Target, the hydrogenase maturation factor HypA from bacteria: MHEVGITRSIIEIAERSARDQGASKILSVTVEIGALSGVMAEAVEFCFEACSCGTFLEGATLIIEQIAGRGRCRECGTEAAIDTFTFACPACGEFALDRLQGDELRIREMEID
Starting nanobody, numbered sequentially along the chain: QVQLQESGGGLVQPGGSLRLSCAASGDIDSNYAMGWYRQAPGHQRELVAVKTSDGIATYTESVKGRFTISRDNARKMVYLQMNSLKPEDTAVYYCNAILYQNRIWLDSDAAYWGQGTQVTVSS

Structure prediction before any mutation:
């Protein structure tokens, strides 16, 4: 996944929303990034200042809320924390995990001026 | 600004079918996911189905296999085909549009909503 592209898309959506509300400046944006999304929060943070230059988000605060991966085993019912390398249920060993959360990639809120 | 207008609601017998339509106008394009929510008396508004312009559809569990969301991007239309209707499907159905691009969703607080269309399923 190319986090520069994700970061630019966050900025473009946020600008579009602000324009639709009659604003031209964004003070902060809060983004949820799931641990299983394939998007690294640190990379988005690293890119944000450069990508936001000249946009409605220049100088804005980026707030990233990371959402942990969680799964449930279809065989034994155990819920567990999971990452991208978790394939088997940690309790019973079956390859039967369903993801409950961790795929999020979402602007949760933004503060406009 | 985006405006949404629903149509196609009505009274139908259990087991029957309806097709809801939502016409979008204004500054709407491929950067919107469009969907349907419903609200029964005494309940909170709940998601029914949503579809992105690139074809990803999501349904609430209670309607899977019975309802189908479709989009005509050229005409700025979204549809909800509702088959095998049950009394529990009785609600006001709302069309909505949410900014979406490159896997990223804007939270529903910035969404546009239609006025709603009543669907009633009774014998």
């Amino acid at each position: 996944m190319h986090e520069v592209g994700i970061t630019r898309s966050i900025i473009e959506i946020a600008e579009r929303s602000a324009r639709d509300q009659g604003a031209s400046k964004i003070l902060s944006v809060t983004v949820e990034i799931g641990a299983l999304s394939g998007v690294m929060a640190e990379a988005v943070e690293f890119c944000f200042e450069a990508c936001s230059c000249g946009t409605f988000l220049e100088g804005a605060t980026l707030i990233i809320e990371q959402i942990a991966g969680r799964g449930r085993c279809r065989e034994c019912g155990t819920e567990a924390a999971i990452d991208t390398f978790t394939f088997a249920c940690p309790a019973c060993g079956e390859f039967a995990l369903d993801r409950l959360q961790g795929d999020e990639l979402r602007i949760r809120e933004m503060e406009i001026d | 600004q985006v405006q949404l207008q629903e149509s196609g609601g009505g009274l139908v017998q259990p087991g029957g079918s309806l097709r809801l339509s939502c016409a979008a106008s204004g500054d709407i394009d491929s950067n919107y996911a469009m969907g349907w929510y419903r609200q029964a008396p005494g309940h909170q508004r709940e998601l029914v189905a949503v579809k992105t312009s690139d074809g990803i559809a999501t349904y609430t569990e209670s309607v899977k296999g019975r309802f189908t969301i479709s989009r005509d991007n050229a005409r700025k239309m979204v549809y909800l085909q509702m088959n095998s209707l049950k009394p529990e499907d009785t609600a006001v159905y709302y069309c909505n549009a949410i900014l979406y691009q490159n896997r990223i969703w804007l939270d529903s607080d910035a969404a546009y909503w239609g006025q709603g269309t009543q669907v009633t399923v009774s014998s």
Every structure and every effect on binding described here is computed from models, and none of it has been tested in the laboratory.

The first candidate carries W105V + D107I, two substitutions in CDR3, the longest of the nanobody's three binding loops. It is predicted to bind more weakly than the parent sequence, which stays unchanged. In the parent, the backbone of Trp105 hydrogen-bonds with the backbones of Leu105 and Ile107 on a target strand, while its side chain lies against target Arg106. Asp107 also pairs with the backbone of target Ile107 and rests on target Arg108. In the candidate, Val105 keeps only the backbone link to Ile107, and Ile107 of the binder touches target Arg106 instead of Arg108. Losing an acidic side chain beside basic Arg108 may contribute, but the two changes cannot be separated.

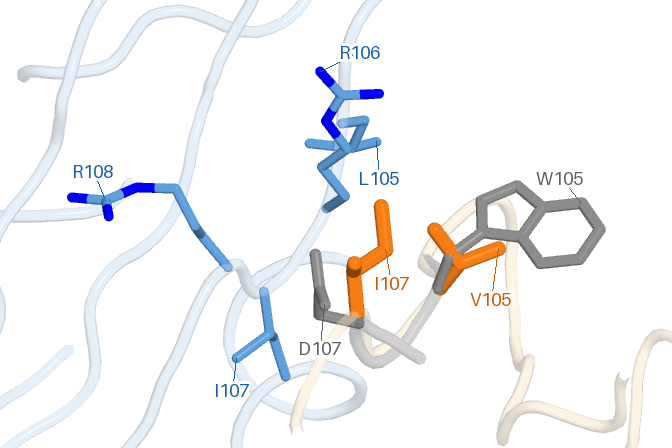
Close-up of W105V + D107I, with the old side chains in gray, the new ones in orange and target residues Leu105, Arg106, Ile107 and Arg108 in blue. The close-ups each come from a single predicted structure, whose polar contacts are dashed; the description keeps to bonds found in a majority of the models.

The next candidate, S30L, changes a position in CDR1. Predicted affinity is essentially unchanged, and the parent sequence is kept. Neither the small, polar Ser30 nor the larger, greasy Leu30 makes a lasting contact with the target. The likely reason for the flat result is simply that this side chain has no partner in either model.

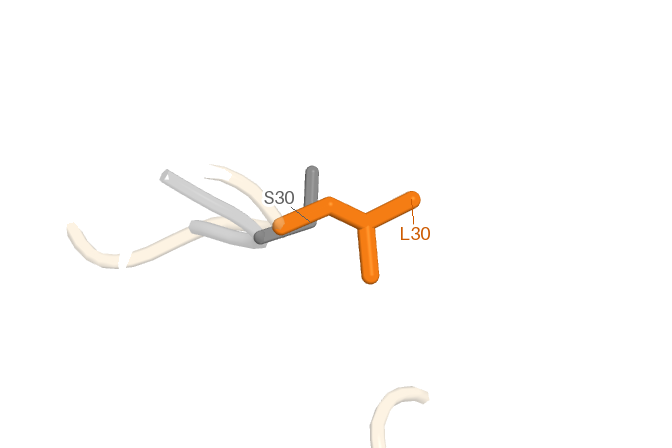
Close-up of S30L, where no target residue is close enough to be drawn.

Y112M replaces an aromatic residue near the end of CDR3. Predicted affinity decreases, so Tyr112 stays. In the parent, Tyr112 only just reaches target Asp20; Met112 has no lasting contact at all. Elsewhere, binder Asp107 no longer rests on target Arg108. Tyrosine has a polar hydroxyl that can suit a charged neighbor such as Asp20, and methionine has nothing equivalent, which may account for part of the loss.

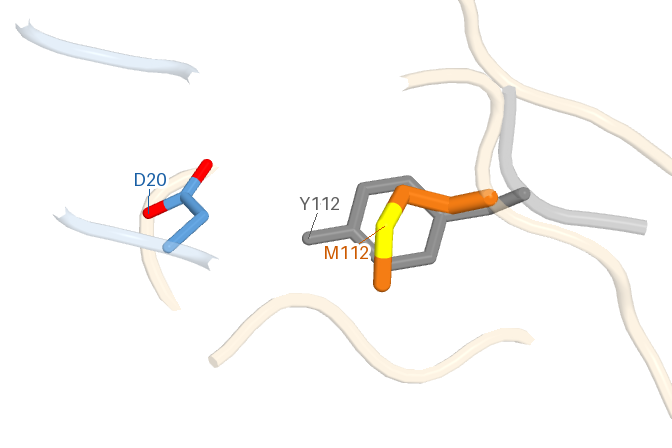
Close-up of Y112M beside target residue Asp20.

D29Y + Q101N pairs a substitution in CDR1 with one in CDR3. The candidate is predicted to bind much more weakly, and neither change is carried forward. In the parent, Asp29 forms a salt bridge with target Arg16, while Gln101 hydrogen-bonds to target Ser9 and Glu12 and lies against Ser9 and Ile13. The model cannot place the candidate reliably, so its new contacts are unknown. Tyr29 lacks the negative charge that pairs with Arg16, and Asn101 is shorter than glutamine; either could matter, and this pair cannot say which.

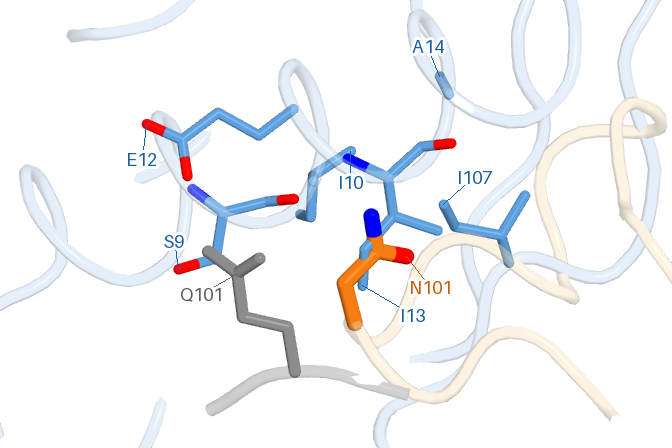
Close-up of Q101N, with the variant laid onto the earlier design's pose, near target residues Ser9, Ile10, Glu12, Ile13, Ala14 and Ile107.

R103W puts a bulky aromatic residue in the middle of CDR3. Predicted affinity drops sharply, and Arg103 remains in the parent sequence. There, the arginine side chain hydrogen-bonds to the backbone of target Ser37 and lies along target Leu105. With Trp103, no binding arrangement is predicted with confidence. Tryptophan could still offer a greasy surface to Leu105, but it lacks arginine's charge and much of its hydrogen-bonding capacity, a plausible reason for the loss.

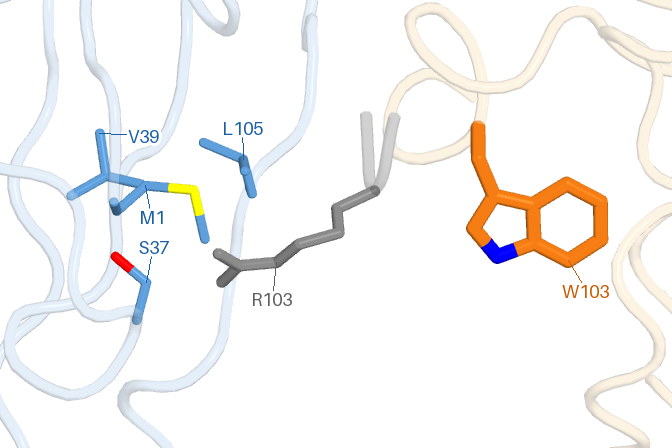
Close-up of R103W, with the variant laid onto the earlier design's pose, near target residues Met1, Ser37, Val39 and Leu105.

Y32R is a single substitution in CDR1. It is predicted to bind more weakly, and the parent sequence does not change. Tyr32 sits at the edge of the interface, grazing target Arg16 and Asp20. In its place, Arg32 comes close to Arg16, and the hydrogen bond from the backbone of binder Asp27 to Arg16 disappears. Two positive charges near each other repel, which fits the predicted decrease.

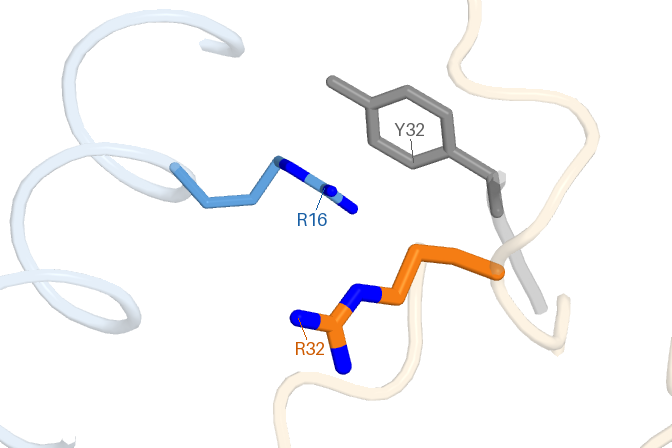
Close-up of Y32R, with the old binder laid onto the new pose, beside target residue Arg16.

I28W enlarges another CDR1 side chain. Predicted affinity falls by a large margin, so Ile28 is retained. This is instructive because Ile28 has no lasting contact with the target in the parent model. The variant has no reliably predicted pose, and the contacts do not explain the result. Tryptophan is much larger than isoleucine, so crowding is a possible cause, though an unconfirmed one.

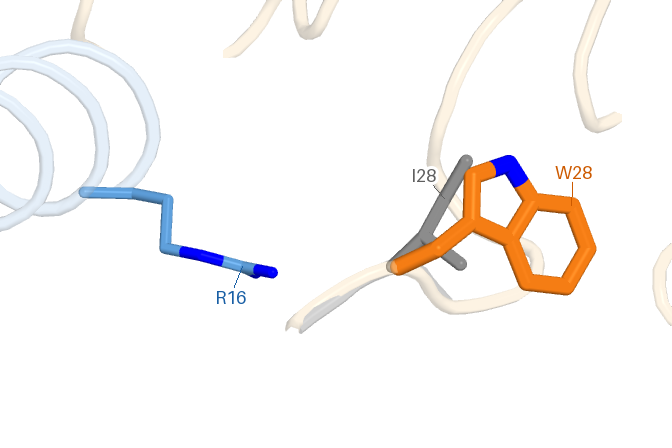
Close-up of I28W, with the variant laid onto the earlier design's pose, near target residue Arg16.

L99F exchanges one greasy CDR3 side chain for a larger, aromatic one. The candidate is predicted to bind far more weakly, and Leu99 stays. In the parent, Leu99 nestles against target Ile13, Arg16 and Ser17 on a helix. The model gives no trustworthy position for Phe99. Since both residues are nonpolar, the difference may lie in size and shape: the space that accepts leucine may not accept a phenyl ring.

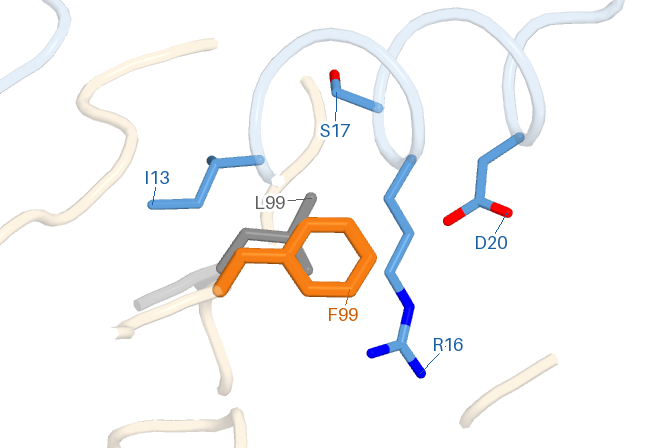
Close-up of L99F near target residues Ile13, Arg16, Ser17 and Asp20.

R103Y + Y112R alters two CDR3 positions together. Predicted affinity again drops steeply, and both parent residues are kept. Arg103 holds the backbone of target Ser37 and covers target Leu105, whereas Tyr112 makes only slight contact with target Asp20. No confident arrangement is available for the double variant. Tyr103 gives up the positive charge of arginine, which may be costly, but the effect cannot be assigned to one substitution. Arg112 might even have been expected to suit the acidic Asp20.

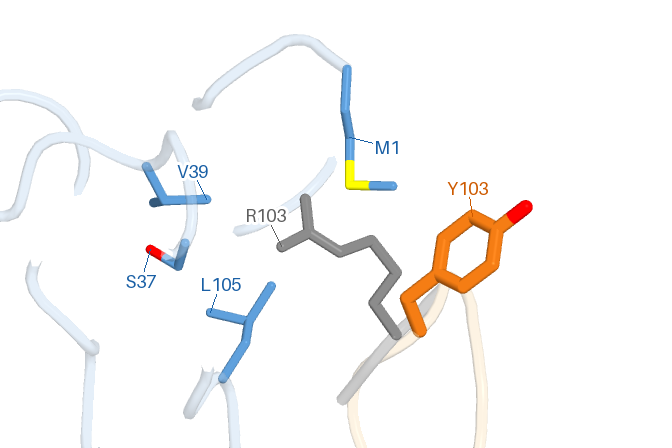
Close-up of R103Y near target residues Met1, Ser37, Val39 and Leu105.

Y100D turns an aromatic CDR3 residue into an acidic one. It is predicted to bind more weakly, leaving the parent sequence as it was. Tyr100 makes only a light contact with target Ile13. In the candidate, the binder settles into a different pose, with Asp100 close to target Asp20. Repulsion between these two negative charges is a reasonable explanation, though the shifted pose makes a residue-by-residue comparison less certain.

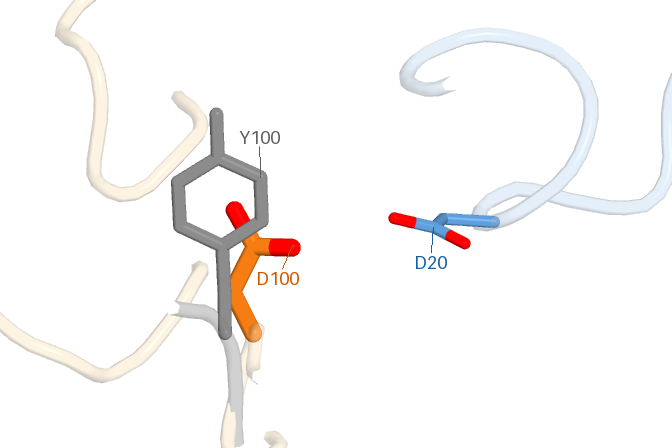
Close-up of Y100D, with the old binder laid onto the new pose, beside target residue Asp20.

N102T is a small change between two polar residues in CDR3. Even so, predicted affinity decreases greatly, and Asn102 is retained. In the parent, its side chain hydrogen-bonds to target Ser9. The model does not settle on a pose for the variant, so whether Thr102 could keep that bond is unknown. Threonine is polar but lacks asparagine's amide group, which may be what this spot requires.

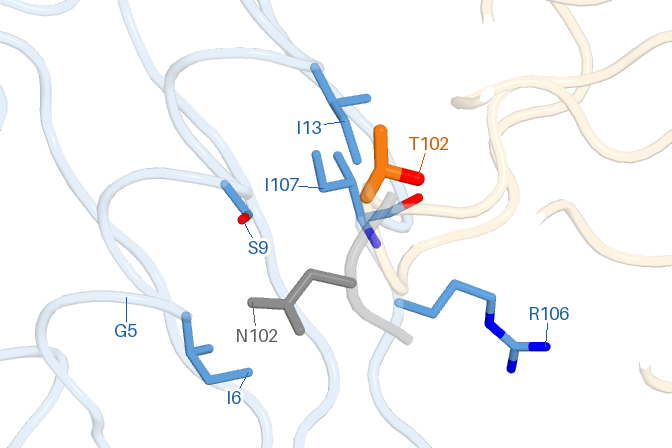
Close-up of N102T, with the variant laid onto the earlier design's pose, near target residues Gly5, Ile6, Ser9, Ile13, Arg106 and Ile107.

N102H + Y112F revisits two CDR3 positions at once. The pair is predicted to bind much more weakly, and neither substitution is adopted. Asn102 bonds to target Ser9, while Tyr112 lies at the margin near target Asp20. Again, no pose is predicted with confidence. His102 also replaces the amide, and Phe112 removes only the tyrosine hydroxyl; the loss could come from either change or from both.

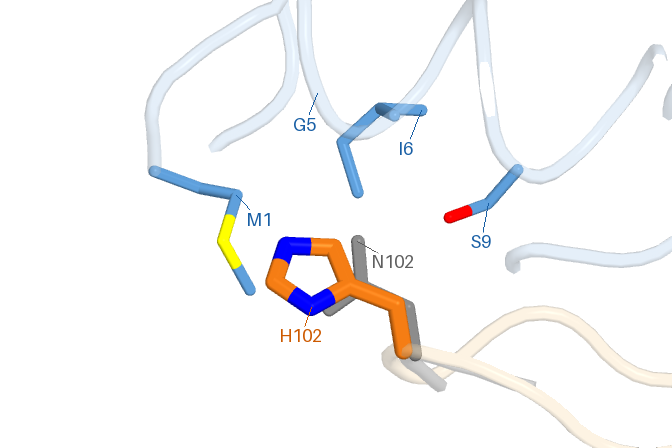
Close-up of N102H near target residues Met1, Gly5, Ile6 and Ser9.

R103G + I104V strips one CDR3 side chain away and trims its neighbor. Predicted affinity falls heavily, so the parent keeps Arg103 and Ile104. Arg103 contacts target Ser37 and Leu105; Ile104 is buried among target Ile6, Ser9, Ile10, Ile13, Leu105 and Ile107. The variant has no dependable pose. Glycine has no side chain with which to replace arginine's contacts, a likely problem, but this candidate alone does not show what I104V contributes.

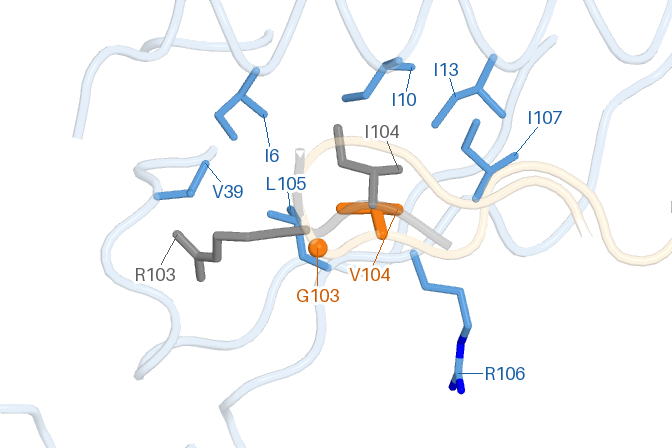
Close-up of R103G + I104V, with the variant laid onto the earlier design's pose, near target residues Ile6, Ile10, Ile13, Val39, Leu105, Arg106 and Ile107.

Y32K + W105D joins a CDR1 substitution to one in CDR3. The candidate is predicted to bind far more weakly, and the parent sequence is unchanged. Tyr32 grazes target Arg16 and Asp20, while Trp105 pairs through its backbone with the target strand and covers target Arg106. The model cannot position the variant with confidence. Lys32 would bring positive charge near Arg16, an unfavorable match, but the share owed to Asp105 remains unknown.

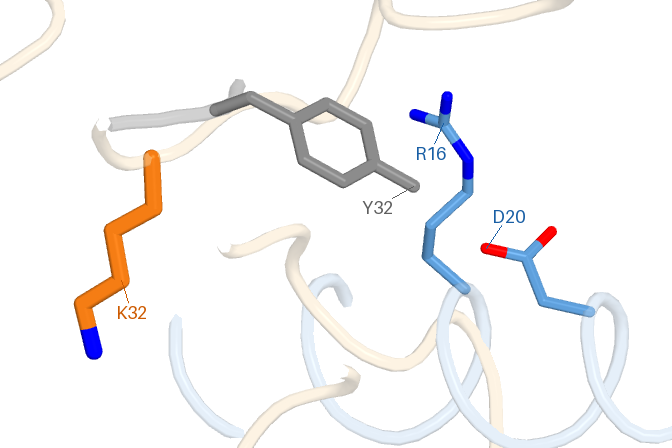
Close-up of Y32K, with the variant laid onto the earlier design's pose, near target residues Arg16 and Asp20.

I104V now stands alone, removing a single carbon from a buried CDR3 side chain. Predicted affinity increases, and Val104 is carried into the parent sequence. It still touches target Ile6, Ile10, Ile13, Leu105 and Ile107, giving up only the contact with Ser9. A slightly smaller nonpolar residue may fit this greasy pocket with less crowding. The result also casts light on the earlier double variant: its loss points toward R103G, or toward the combination, rather than I104V by itself.

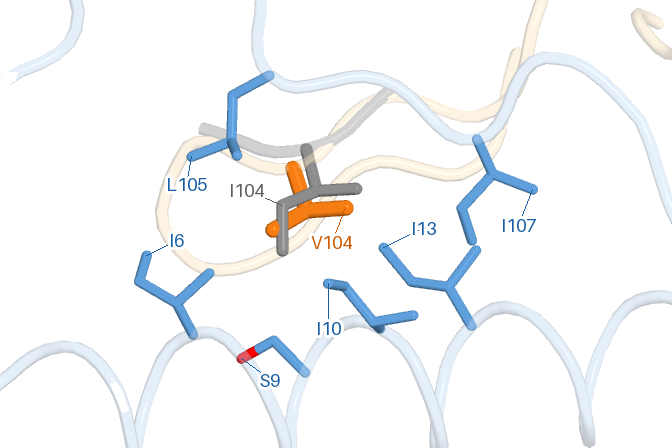
Close-up of I104V among target residues Ile6, Ser9, Ile10, Ile13, Leu105 and Ile107.

Y100G, made on the parent that now carries Val104, removes the tyrosine side chain altogether. The candidate is predicted to bind much more weakly, and Tyr100 stays. Its contact with target Ile13 is slight, so the contacts alone do not explain so large a drop, and the variant has no confident pose to inspect. Glycine makes a backbone more flexible, so a less ordered CDR3 is one possible reason.

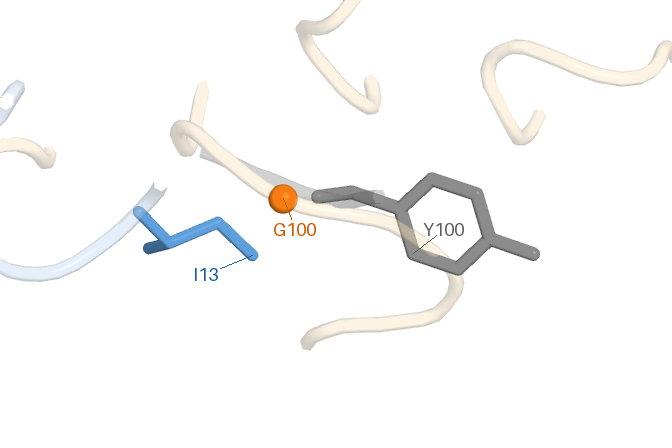
Close-up of Y100G, with the variant laid onto the earlier design's pose, beside target residue Ile13.

D29S + L106F combines a CDR1 change with a CDR3 change. Predicted affinity increases, and both substitutions join the parent sequence. Ser29 loses the salt bridge that Asp29 made with target Arg16 and gains no lasting contact. Phe106 keeps Leu106's contacts with target Ile13 and Ile107 and adds Ser17 and Met110. Elsewhere, Leu99 no longer touches Ile13, and Val104 no longer touches Ile107. The broader aromatic surface of Phe106 may outweigh these losses, but the pair does not show which substitution is responsible.

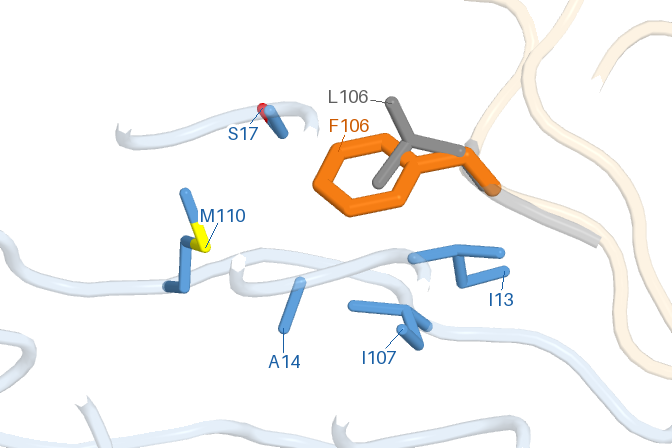
Close-up of L106F near target residues Ile13, Ala14, Ser17, Ile107 and Met110.

Q101L tests a greasy side chain in place of a polar one in CDR3. Predicted affinity is about the same, and Gln101 remains. In the current parent, Gln101 hydrogen-bonds to target Ser9 and Glu12 and also lies against Ser9, Glu12 and Ile13. Leu101 loses both hydrogen bonds but touches the same three residues. The preserved nonpolar contact may offset the missing polar ones.

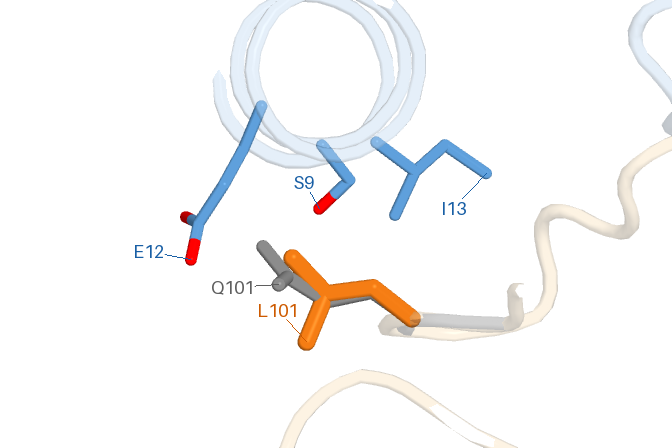
Close-up of Q101L near target residues Ser9, Glu12 and Ile13.

S29D + S30L restores the original acid at position 29 and adds a leucine beside it in CDR1. The candidate is predicted to bind more weakly, so Ser29 and Ser30 both stay. Asp29 regains its salt bridge with target Arg16, binder Asp107 gains one with target Arg108, and Leu30 again finds no partner. On contacts alone this looks favorable, so they do not explain the decrease. S30L was neutral in the starting sequence, which hints that Asp29 is the less welcome change here, without proving it.

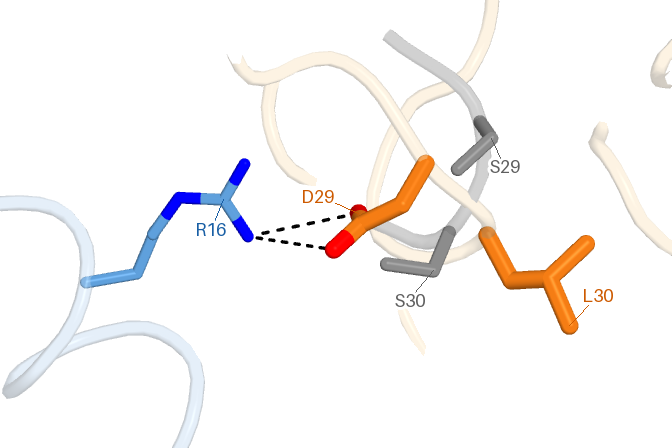
Close-up of S29D + S30L near target residue Arg16.

The best design overall is therefore the parent sequence carrying D29S, I104V and L106F. It is predicted to bind far more tightly than the starting nanobody, though the modeled interface is only moderately certain.

Final design: QVQLQESGGGLVQPGGSLRLSCAASGDISSNYAMGWYRQAPGHQRELVAVKTSDGIATYTESVKGRFTISRDNARKMVYLQMNSLKPEDTAVYYCNAILYQNRVWFDSDAAYWGQGTQVTVSS

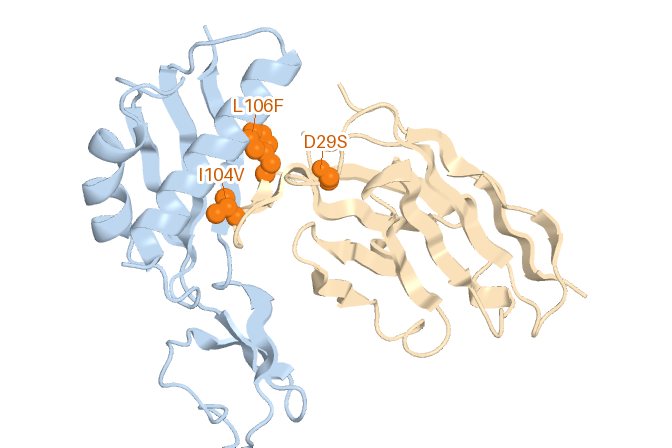
The whole final complex, with the target in pale blue, the binder in pale orange and the side chains that differ from the start shown as orange spheres.

Taken together, the predictions favor a binder that meets this target mainly through CDR3. At its center, position 104 needs a compact nonpolar side chain among target Ile6, Ile10, Ile13 and Leu105, and valine is preferred to isoleucine. Position 106 appears to welcome a broad aromatic residue against Ile13, Ser17, Ile107 and Met110, although Phe106 was only tried together with D29S. Leucine is favored at 99, where phenylalanine fares badly.

Polar contacts surround this greasy center. Asn102, which bonds to target Ser9 and the backbone of Gly5 in the final model, is best left alone. So is Arg103, which reaches the backbone of Ser37; every replacement tried there accompanies a large predicted loss, though only tryptophan was tested alone. Position 101 is more tolerant, accepting glutamine or leucine. Trp105 and Asp107 pair with the target strand through their backbones, and the candidates that altered them did worse, always alongside another change.

At the edge, charge deserves attention. Tyrosine is favored at 32 and 112, where the final model shows hydrogen bonds to target Asp20. The predictions advise against adding positive charge at 32, near Arg16, or negative charge at 100, where the variant comes close to Asp20. Tyr100 should also not be cut back to glycine. In CDR1, position 30 has little influence, a salt bridge from position 29 does not guarantee a gain, and tryptophan at 28 is best avoided even though that residue makes no lasting contact.